# A minibinder for a GNAT family N-acetyltransferase

A lysine flanked by two arginines sits on a strand at the center of this site, with leucines and tyrosines close by. The target is a GNAT family N-acetyltransferase from Pseudomonadota, and the binder is a 72-residue miniprotein. All structures and outcomes here are computed predictions, not experimental measurements.

Target sequence: MHIALHDKSLEIRLTRAAQQALARRATPLVAEMELLFSCLLRKRVHFGEVLAQSTPVNDRLAVRFRPIMTRHCSVAEGGRTPPSDDFPIANPRPYVPSWLAIDYRRGEWVGTFGYVN

Starting binder: NPAVDDIAHFIKNGVDPDSMRLELQLGPDDVERAKAKREGNKLKVTITHRGEVEYYTLYLDDKGRVIKYKED

The two are predicted to dock like this:
Amino acid sequence: MHIALHDKSLEIRLTRAAQQALARRATPLVAEMELLFSCLLRKRVHFGEVLAQSTPVNDRLAVRFRPIMTRHCSVAEGGRTPPSDDFPIANPRPYVPSWLAIDYRRGEWVGTFGYVN
Amino acid sequence: NPAVDDIAHFIKNGVDPDSMRLELQLGPDDVERAKAKREGNKLKVTITHRGEVEYYTLYLDDKGRVIKYKED
């Protein structure tokens, strides 16, 4: 299934287990696709129930893309930079994901997202 | 491996390959890591996950775009 997110098509892939778990919920699930910018790029999907700034997929599921940053880098470059929250990217479109995959395993939500080449 | 597709995508969109390190956090103690290093017209990608290592070679055109890749 597909939705528009930041003027880009996002493909959403749900396993059968994820579809069944969504149908059992009392409240909508929010999948937050986090992309952390530091001396590296880290992808993570966080699951919650906060609908603010999310985009609905259907009655049971909403999504959000959240670029975040820290100025501290322990891998490549040192610096005493306080942690920072959101990252205002000048051109965000290359970083907006192309697909999101959601599964439900052993009582836990599992997500990953990525790009097409 | 999806990390190779991510790397190719970011390079095509102007991200510096020599500074590229990616992590995919699958759980609290479950992280897949990828790093890249440019060697001439090739990009050497190393992917580490759960103690296993995969190696890929990405082939670049004269504009730095990935034209193909293979697992080594």

The binder's first strand pairs with the target strand through backbone hydrogen bonds to target L41 and K43, while its first helix lies against target P94, Y95 and Y115. Each mutant is made from, and compared with, the best design so far, initially the starting binder.

## The helix and the paired strand

What happens to binding in the D6N, A8S, N13R mutant? In the binder's helix, D6 forms a salt bridge with target K43 and hydrogen-bonds to the backbone of target Y115, while A8 and N13 touch target N117 and P94. Predicted binding falls sharply, and no reliable complex emerges. Losing the aspartate's charge is one plausible cause.

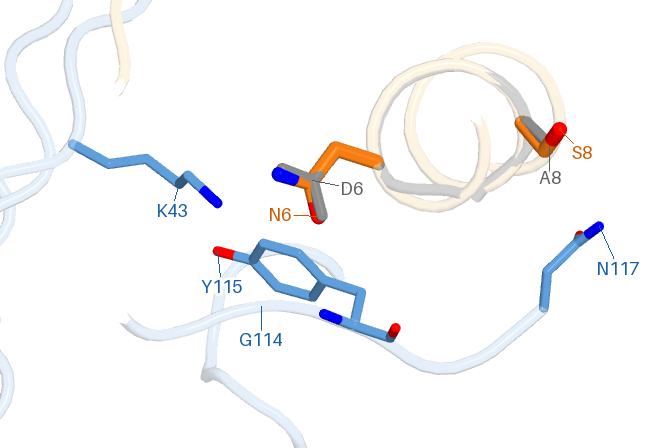
D6N and A8S overlaid on the earlier pose, with old side chains gray, new ones orange, and target K43, Y115 and N117 blue. Here and below, any dashes link polar atoms that lie close in one sampled model; the text goes by what most predictions agree on, which may be fewer bonds.

Do E23Y, L24Y and Q25N hurt binding? On the binder's strand, E23 rests against target L40 and R42, L24 against target K43 and T112, and Q25 against target R42 and R44. Yes, predicted binding suffers badly, leaving the binder's placement uncertain. Adjacent tyrosines may crowd the paired strands.

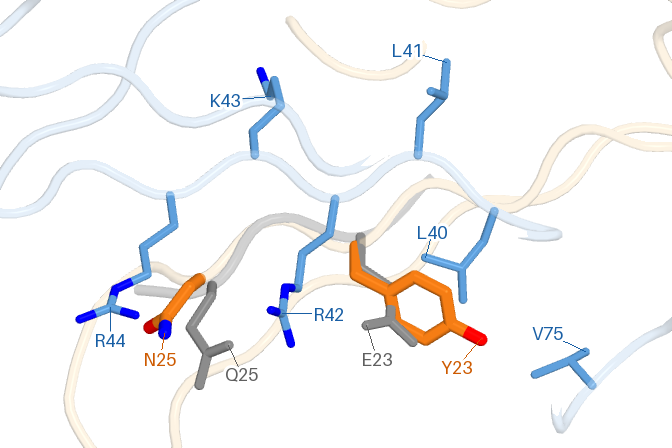
E23Y and Q25N overlaid on the earlier pose, beside target L40, R42 and R44.

Should D5V, R21E, L24P be considered a downgrade? Binder D5 grazes target Y115 and N117, R21 lies on target L40, and L24 meets target K43 and T112. Yes, a steep one is predicted, with no dependable pose. Proline lacks a backbone amide hydrogen and may distort the strand, though the charge changes could also matter.

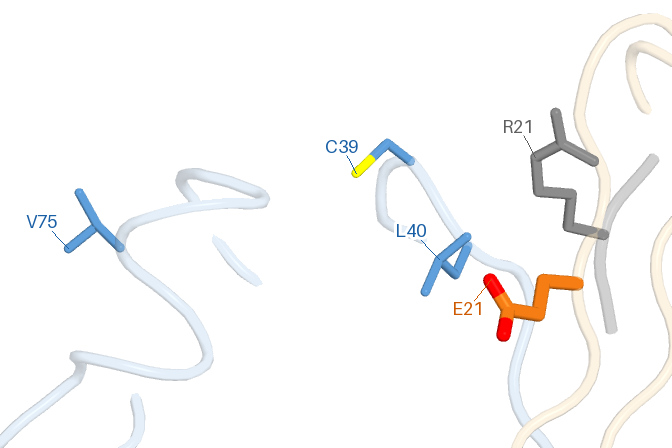
R21E with target C39, L40 and V75.

What happens when L22M replaces the binder leucine that rests on target L41? Binding is expected to go down. The methionine still touches L41 and also reaches target K43, so lost contacts are not the explanation. Leucine's branched, less flexible side chain may simply fit better.

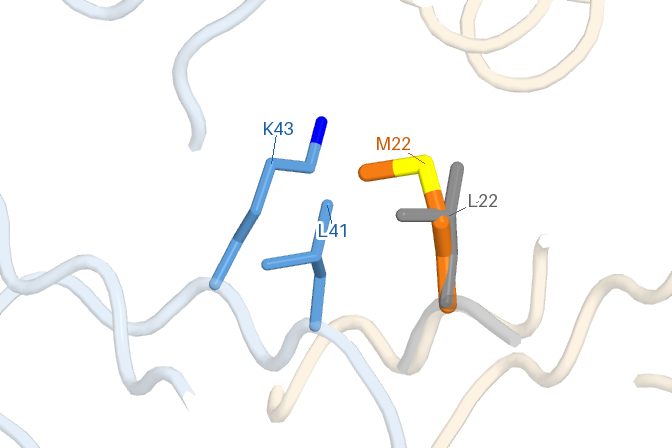
L22M with target L41 and K43.

Do H9Y, E23R and L24Y hurt? Binder H9 hydrogen-bonds to the backbone of target P94 and leans on target Y115; E23 touches target L40 and R42, and L24 target K43 and T112. Yes, modelled binding drops heavily, with no clear placement. A lost hydrogen bond, repulsion from R42 and added bulk could each contribute.

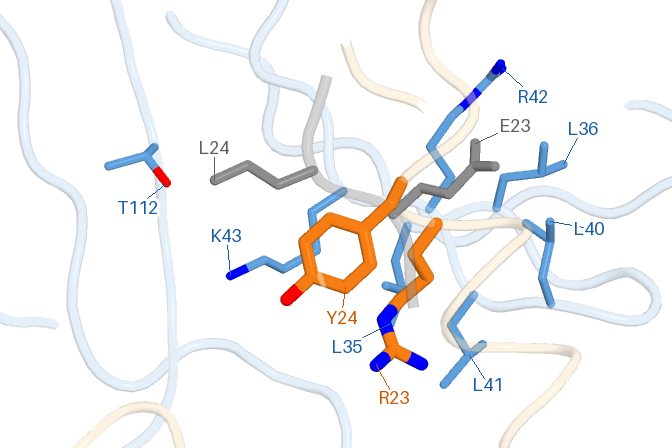
E23R and L24Y overlaid on the earlier pose, near target L40, R42, K43 and T112.

Is A8L, R21T, Q25N a step down? Binder A8 touches target N117, R21 covers target L40, and Q25 lies along target R42 and R44. Yes, the predicted loss is large, and the complex is too uncertain to interpret. Shorter side chains at binder positions 21 and 25 may reach their partners poorly.

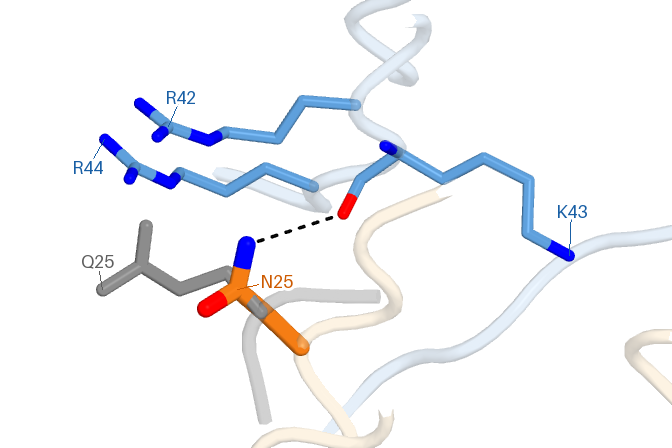
Q25N with target R42, K43 and R44.

How does binding respond to H9I, V15F and L24W? Binder H9 bonds to the backbone of target P94, loop residue V15 brushes target Y95, and L24 contacts target K43 and T112. Predicted binding goes down. Binder F15 nestles against target F37, L41 and Y95, but I9 loses the hydrogen bond, W24 loses target T112, and D6 no longer bonds to the backbone of target Y115. These losses may outweigh the new packing.

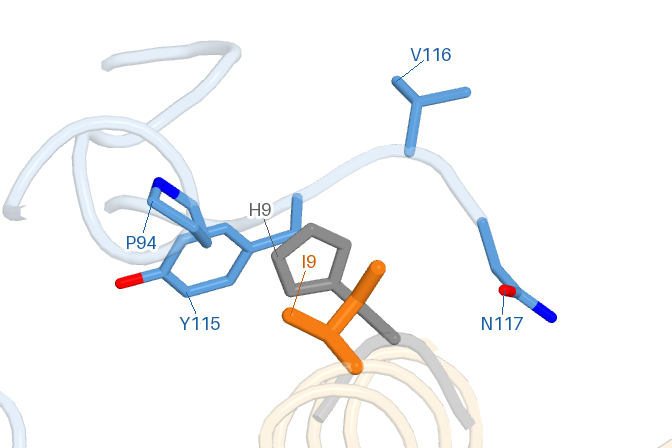
H9I with target P94, Y115 and N117.

Do A8L, R21I and E23Q weaken binding? Binder A8 meets target N117, R21 target L40, and E23 both target L40 and R42. Yes, they are predicted to. Binder L8 and I21 keep their partners and the strands stay paired, but Q23 loses its side-chain packing. A neutral amide is presumably less attracted to R42.

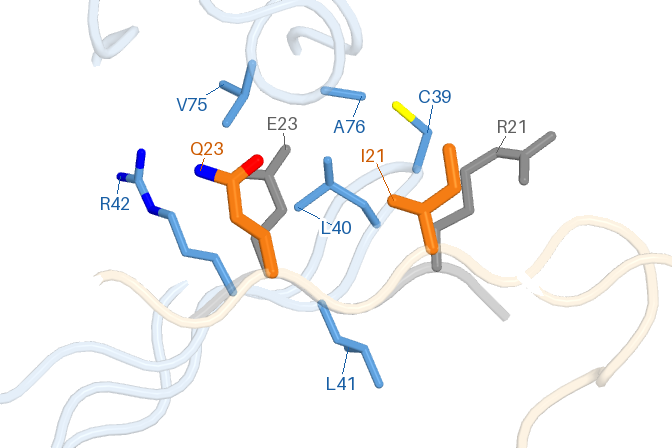
E23Q and R21I with target L40, L41 and R42.

## Along the target's basic stretch

Should N13H, Q25E, T48S count as a downgrade? Binder N13 touches target P94, Q25 lies against target R42 and R44, and T48 makes no lasting contact. No, it is a predicted upgrade, and all three changes carry forward. Binder H13 stays on P94, S48 has no steady partner, and E25 adds a salt bridge to R42. Charge pairing may help, but its share is not isolated.

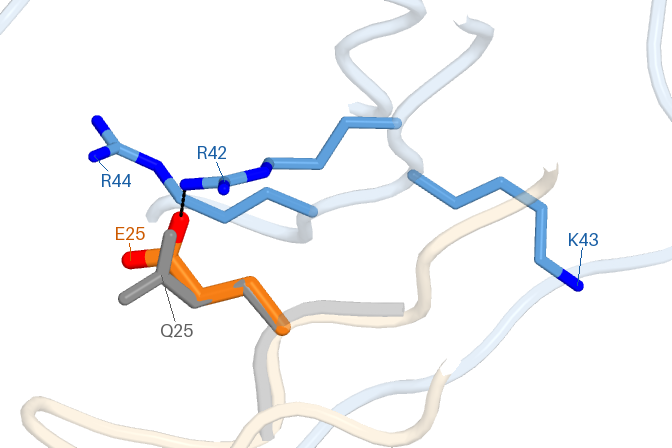
Q25E with target R42, K43 and R44.

What happens with F10I, L24K and E25A? Binder F10 sits among target L41, Y95 and Y115, L24 lies beside target K43, and E25 pairs with target R42. Computed binding plunges, and no trustworthy pose remains. The mutant removes an aromatic ring and an acid and puts a lysine near K43, any of which could be costly.

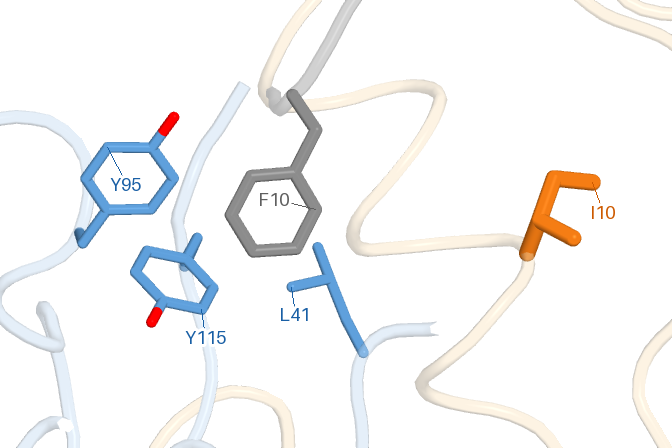
F10I overlaid on the earlier pose, among target L41, Y95 and Y115.

Do S19N, L24T and P28E hurt binding? Binder S19 skims target C39, L24 contacts target K43 and T112, and loop residue P28 has no steady partner. No, they are predicted to help, and all three are kept. Binder T24 retains only K43, N19 makes no lasting contact, E28 sits near the like-charged target E108, and F10 gains target L35. These contacts do not readily explain the gain, though threonine's preference for strands may contribute.

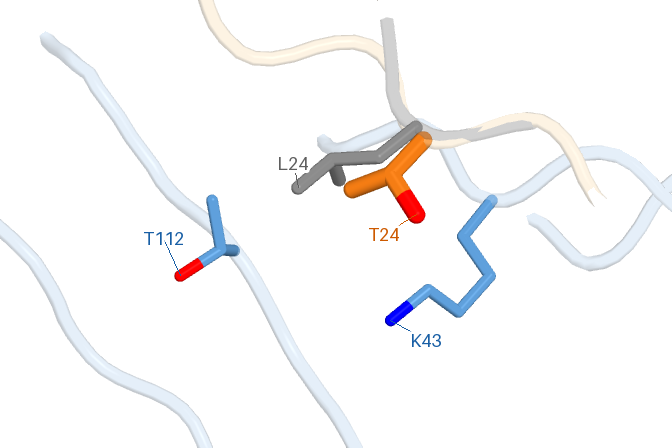
L24T with target K43 and T112.

Is D5L, L22W, E23W a step backward? Binder D5 lightly touches target Y115 and N117, L22 now rests on target L41 and K43, and E23 now has a salt bridge to target R42. Yes, predicted binding is far weaker, with no convincing placement. The tryptophans may be too large here, and neither can replace the salt bridge.

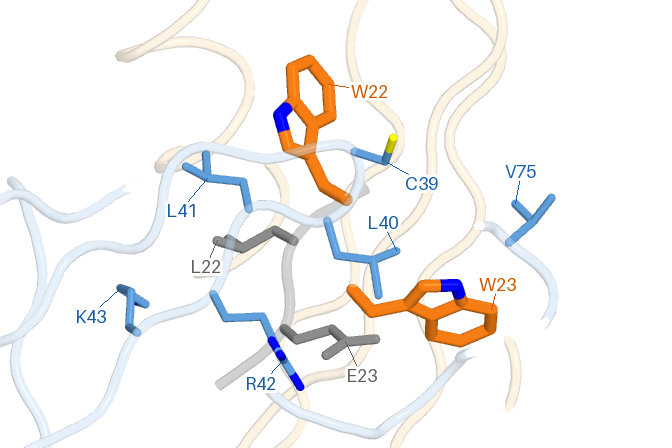
E23W and L22W with target L40, L41, R42 and K43.

What becomes of binding with A8T, E25K and D29E? Binder A8 touches target N117, E25 now bridges to target R42 and R44, and D29 has no regular contact. It is expected to stay put, so the changes are not kept. Binder T8 still touches N117, while K25 loses the salt bridges and sits near R44's positive charge. New backbone hydrogen bonds from binder D5 and H13 to target N117 and Y95 may compensate, or the charge at binder position 25 may matter little.

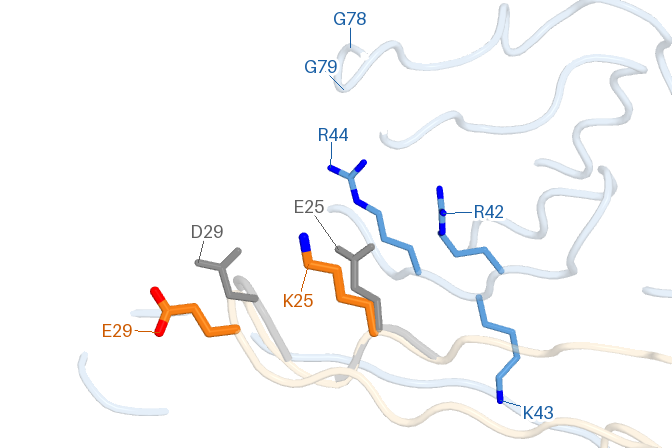
E25K and D29E with target R42, R44, G78 and G79.

Do R21I, E23Q and T24Y do harm? Binder R21 lies on target L40, E23 touches L40 and pairs with target R42, and T24 meets target K43. Yes, predicted binding is much worse. The strands remain paired, but binder Q23 loses L40 and the salt bridge, and L22 loses K43, which Y24 touches. Lost charge and added bulk are both plausible causes.

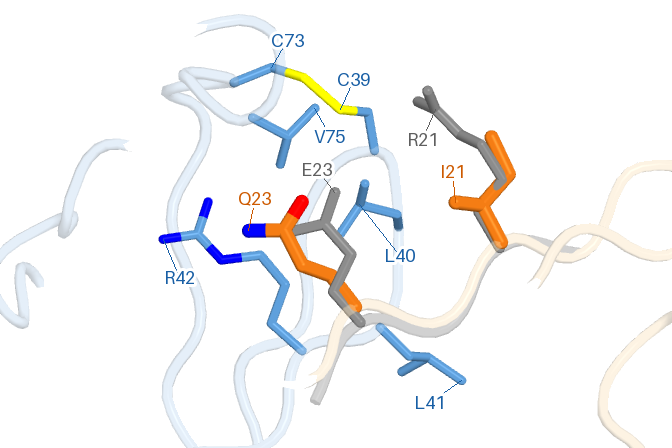
E23Q and R21I with target L40, L41 and R42.

## The connecting loop and its neighbors

Is V15H, which replaces a binder loop valine now just grazing target L41, a downgrade? No, it is a predicted upgrade and joins the best design so far. The histidine settles against target L41 and Y95 and hydrogen-bonds to Y95. This lone change earns the credit, probably because its ring supplies both packing and a polar partner for the tyrosine.

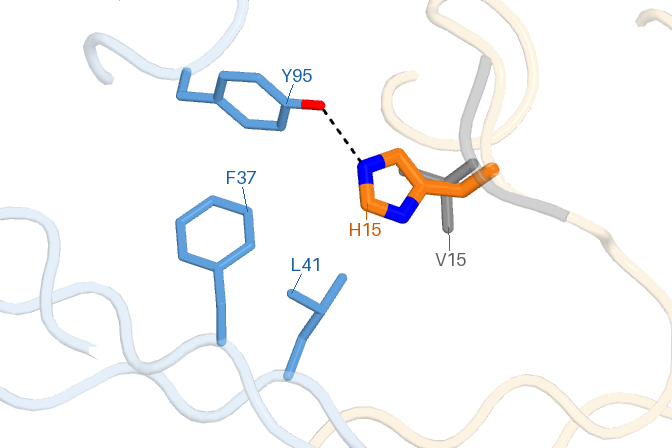
V15H with target F37, L41 and Y95.

What happens when E23R replaces the binder glutamate that touches target L40 and pairs with target R42? Binding is predicted to go down. The new arginine lies against R42 and hydrogen-bonds to the backbone of target E77, but gives up L40 and the salt bridge. This suggests a preference for an acid, consistent with every other replacement here.

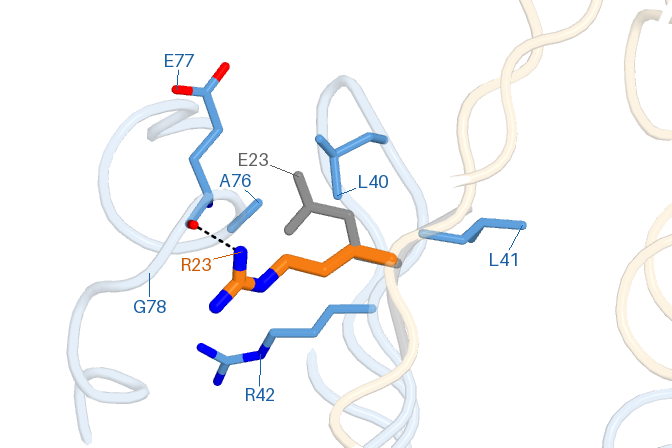
E23R with target L40, R42 and E77.

Do P2Y, H9L and V66E hurt? Binder P2 rests on target W99, H9 bonds to the backbone of target P94, and V66 brushes target N117. Yes, computed binding falls a long way. Binder Y2 keeps W99 and L9 touches target Y115, but the hydrogen bond disappears, A8 and E66 are off N117, and L22 loses target K43. The missing bond is a reasonable suspect, although H9 is never changed alone.

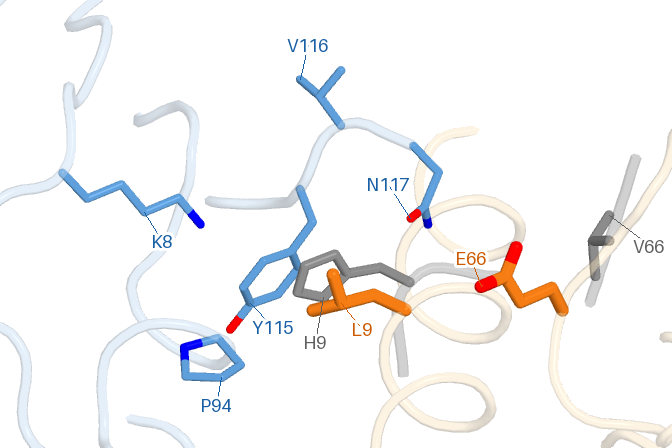
H9L and V66E with target P94, Y115 and N117.

Should R21M be considered a downgrade? Binder R21 lies on target L40 and shares a backbone hydrogen bond with target L41. Yes, predicted binding is weaker. Methionine preserves both interactions, so the contacts leave the result unexplained.

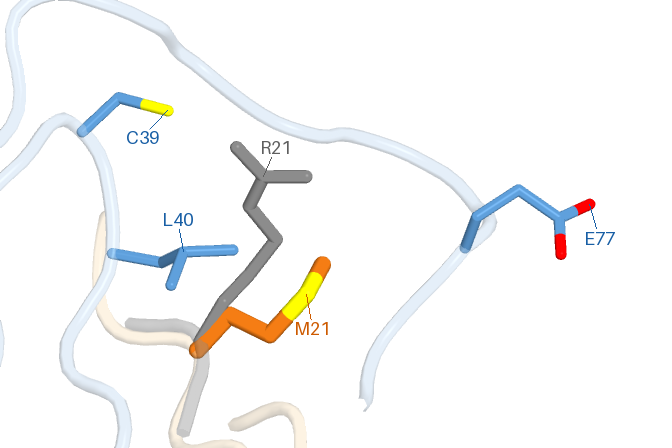
R21M with target C39, L40 and E77.

What happens to binding with D6I, H13W and T24W? Binder D6 links target K43 and Y115, H13 touches target P94, and T24 meets K43. It is expected to drop steeply, and no credible complex forms. Isoleucine cannot make the aspartate's polar bonds, and the tryptophans may crowd the interface.

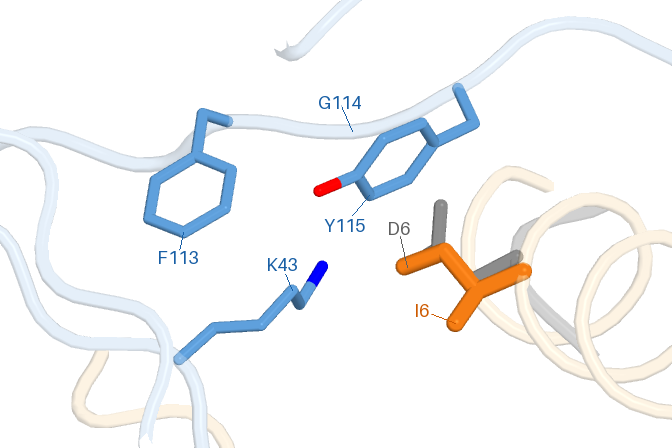
D6I overlaid on the earlier pose, near target K43, F113 and Y115.

## The whole interface

The best design overall carries N13H, V15H, S19N, L24T, Q25E, P28E and T48S. It is predicted to bind far better than the starting binder, with a confidently modelled interface.

Final binder: NPAVDDIAHFIKHGHDPDNMRLETELGEDDVERAKAKREGNKLKVTISHRGEVEYYTLYLDDKGRVIKYKED

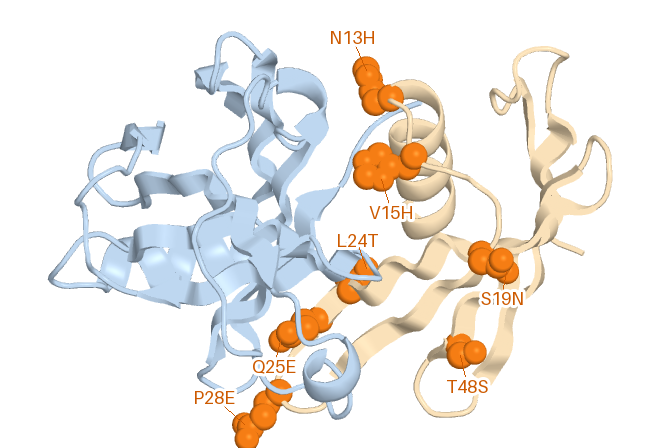
The final complex, with the target pale blue, the binder pale orange, and side chains that differ from the start as orange spheres.

What does this target want from a binder? The predictions favor a strand paired with the backbone of target L41 and K43. Along it, single changes support arginine over methionine at binder position 21, leucine over methionine at 22, and glutamate over arginine at 23, facing target R42. Threonine at 24 and glutamate at 25 belong to improved designs, but neither is tested alone, and lysine is tolerated at 25 alongside other changes.

In the binder's loop, the predictions favor H15, which packs against and hydrogen-bonds to target Y95. In its helix, on the evidence of combined changes only, they favor keeping acidic D6 for target K43, hydrogen-bonding H9 for target P94, and aromatic F10 for target L35, L41, Y95 and Y115. They argue against removing those polar links, against large aromatics at binder positions 22 to 24, and against proline or lysine at 24.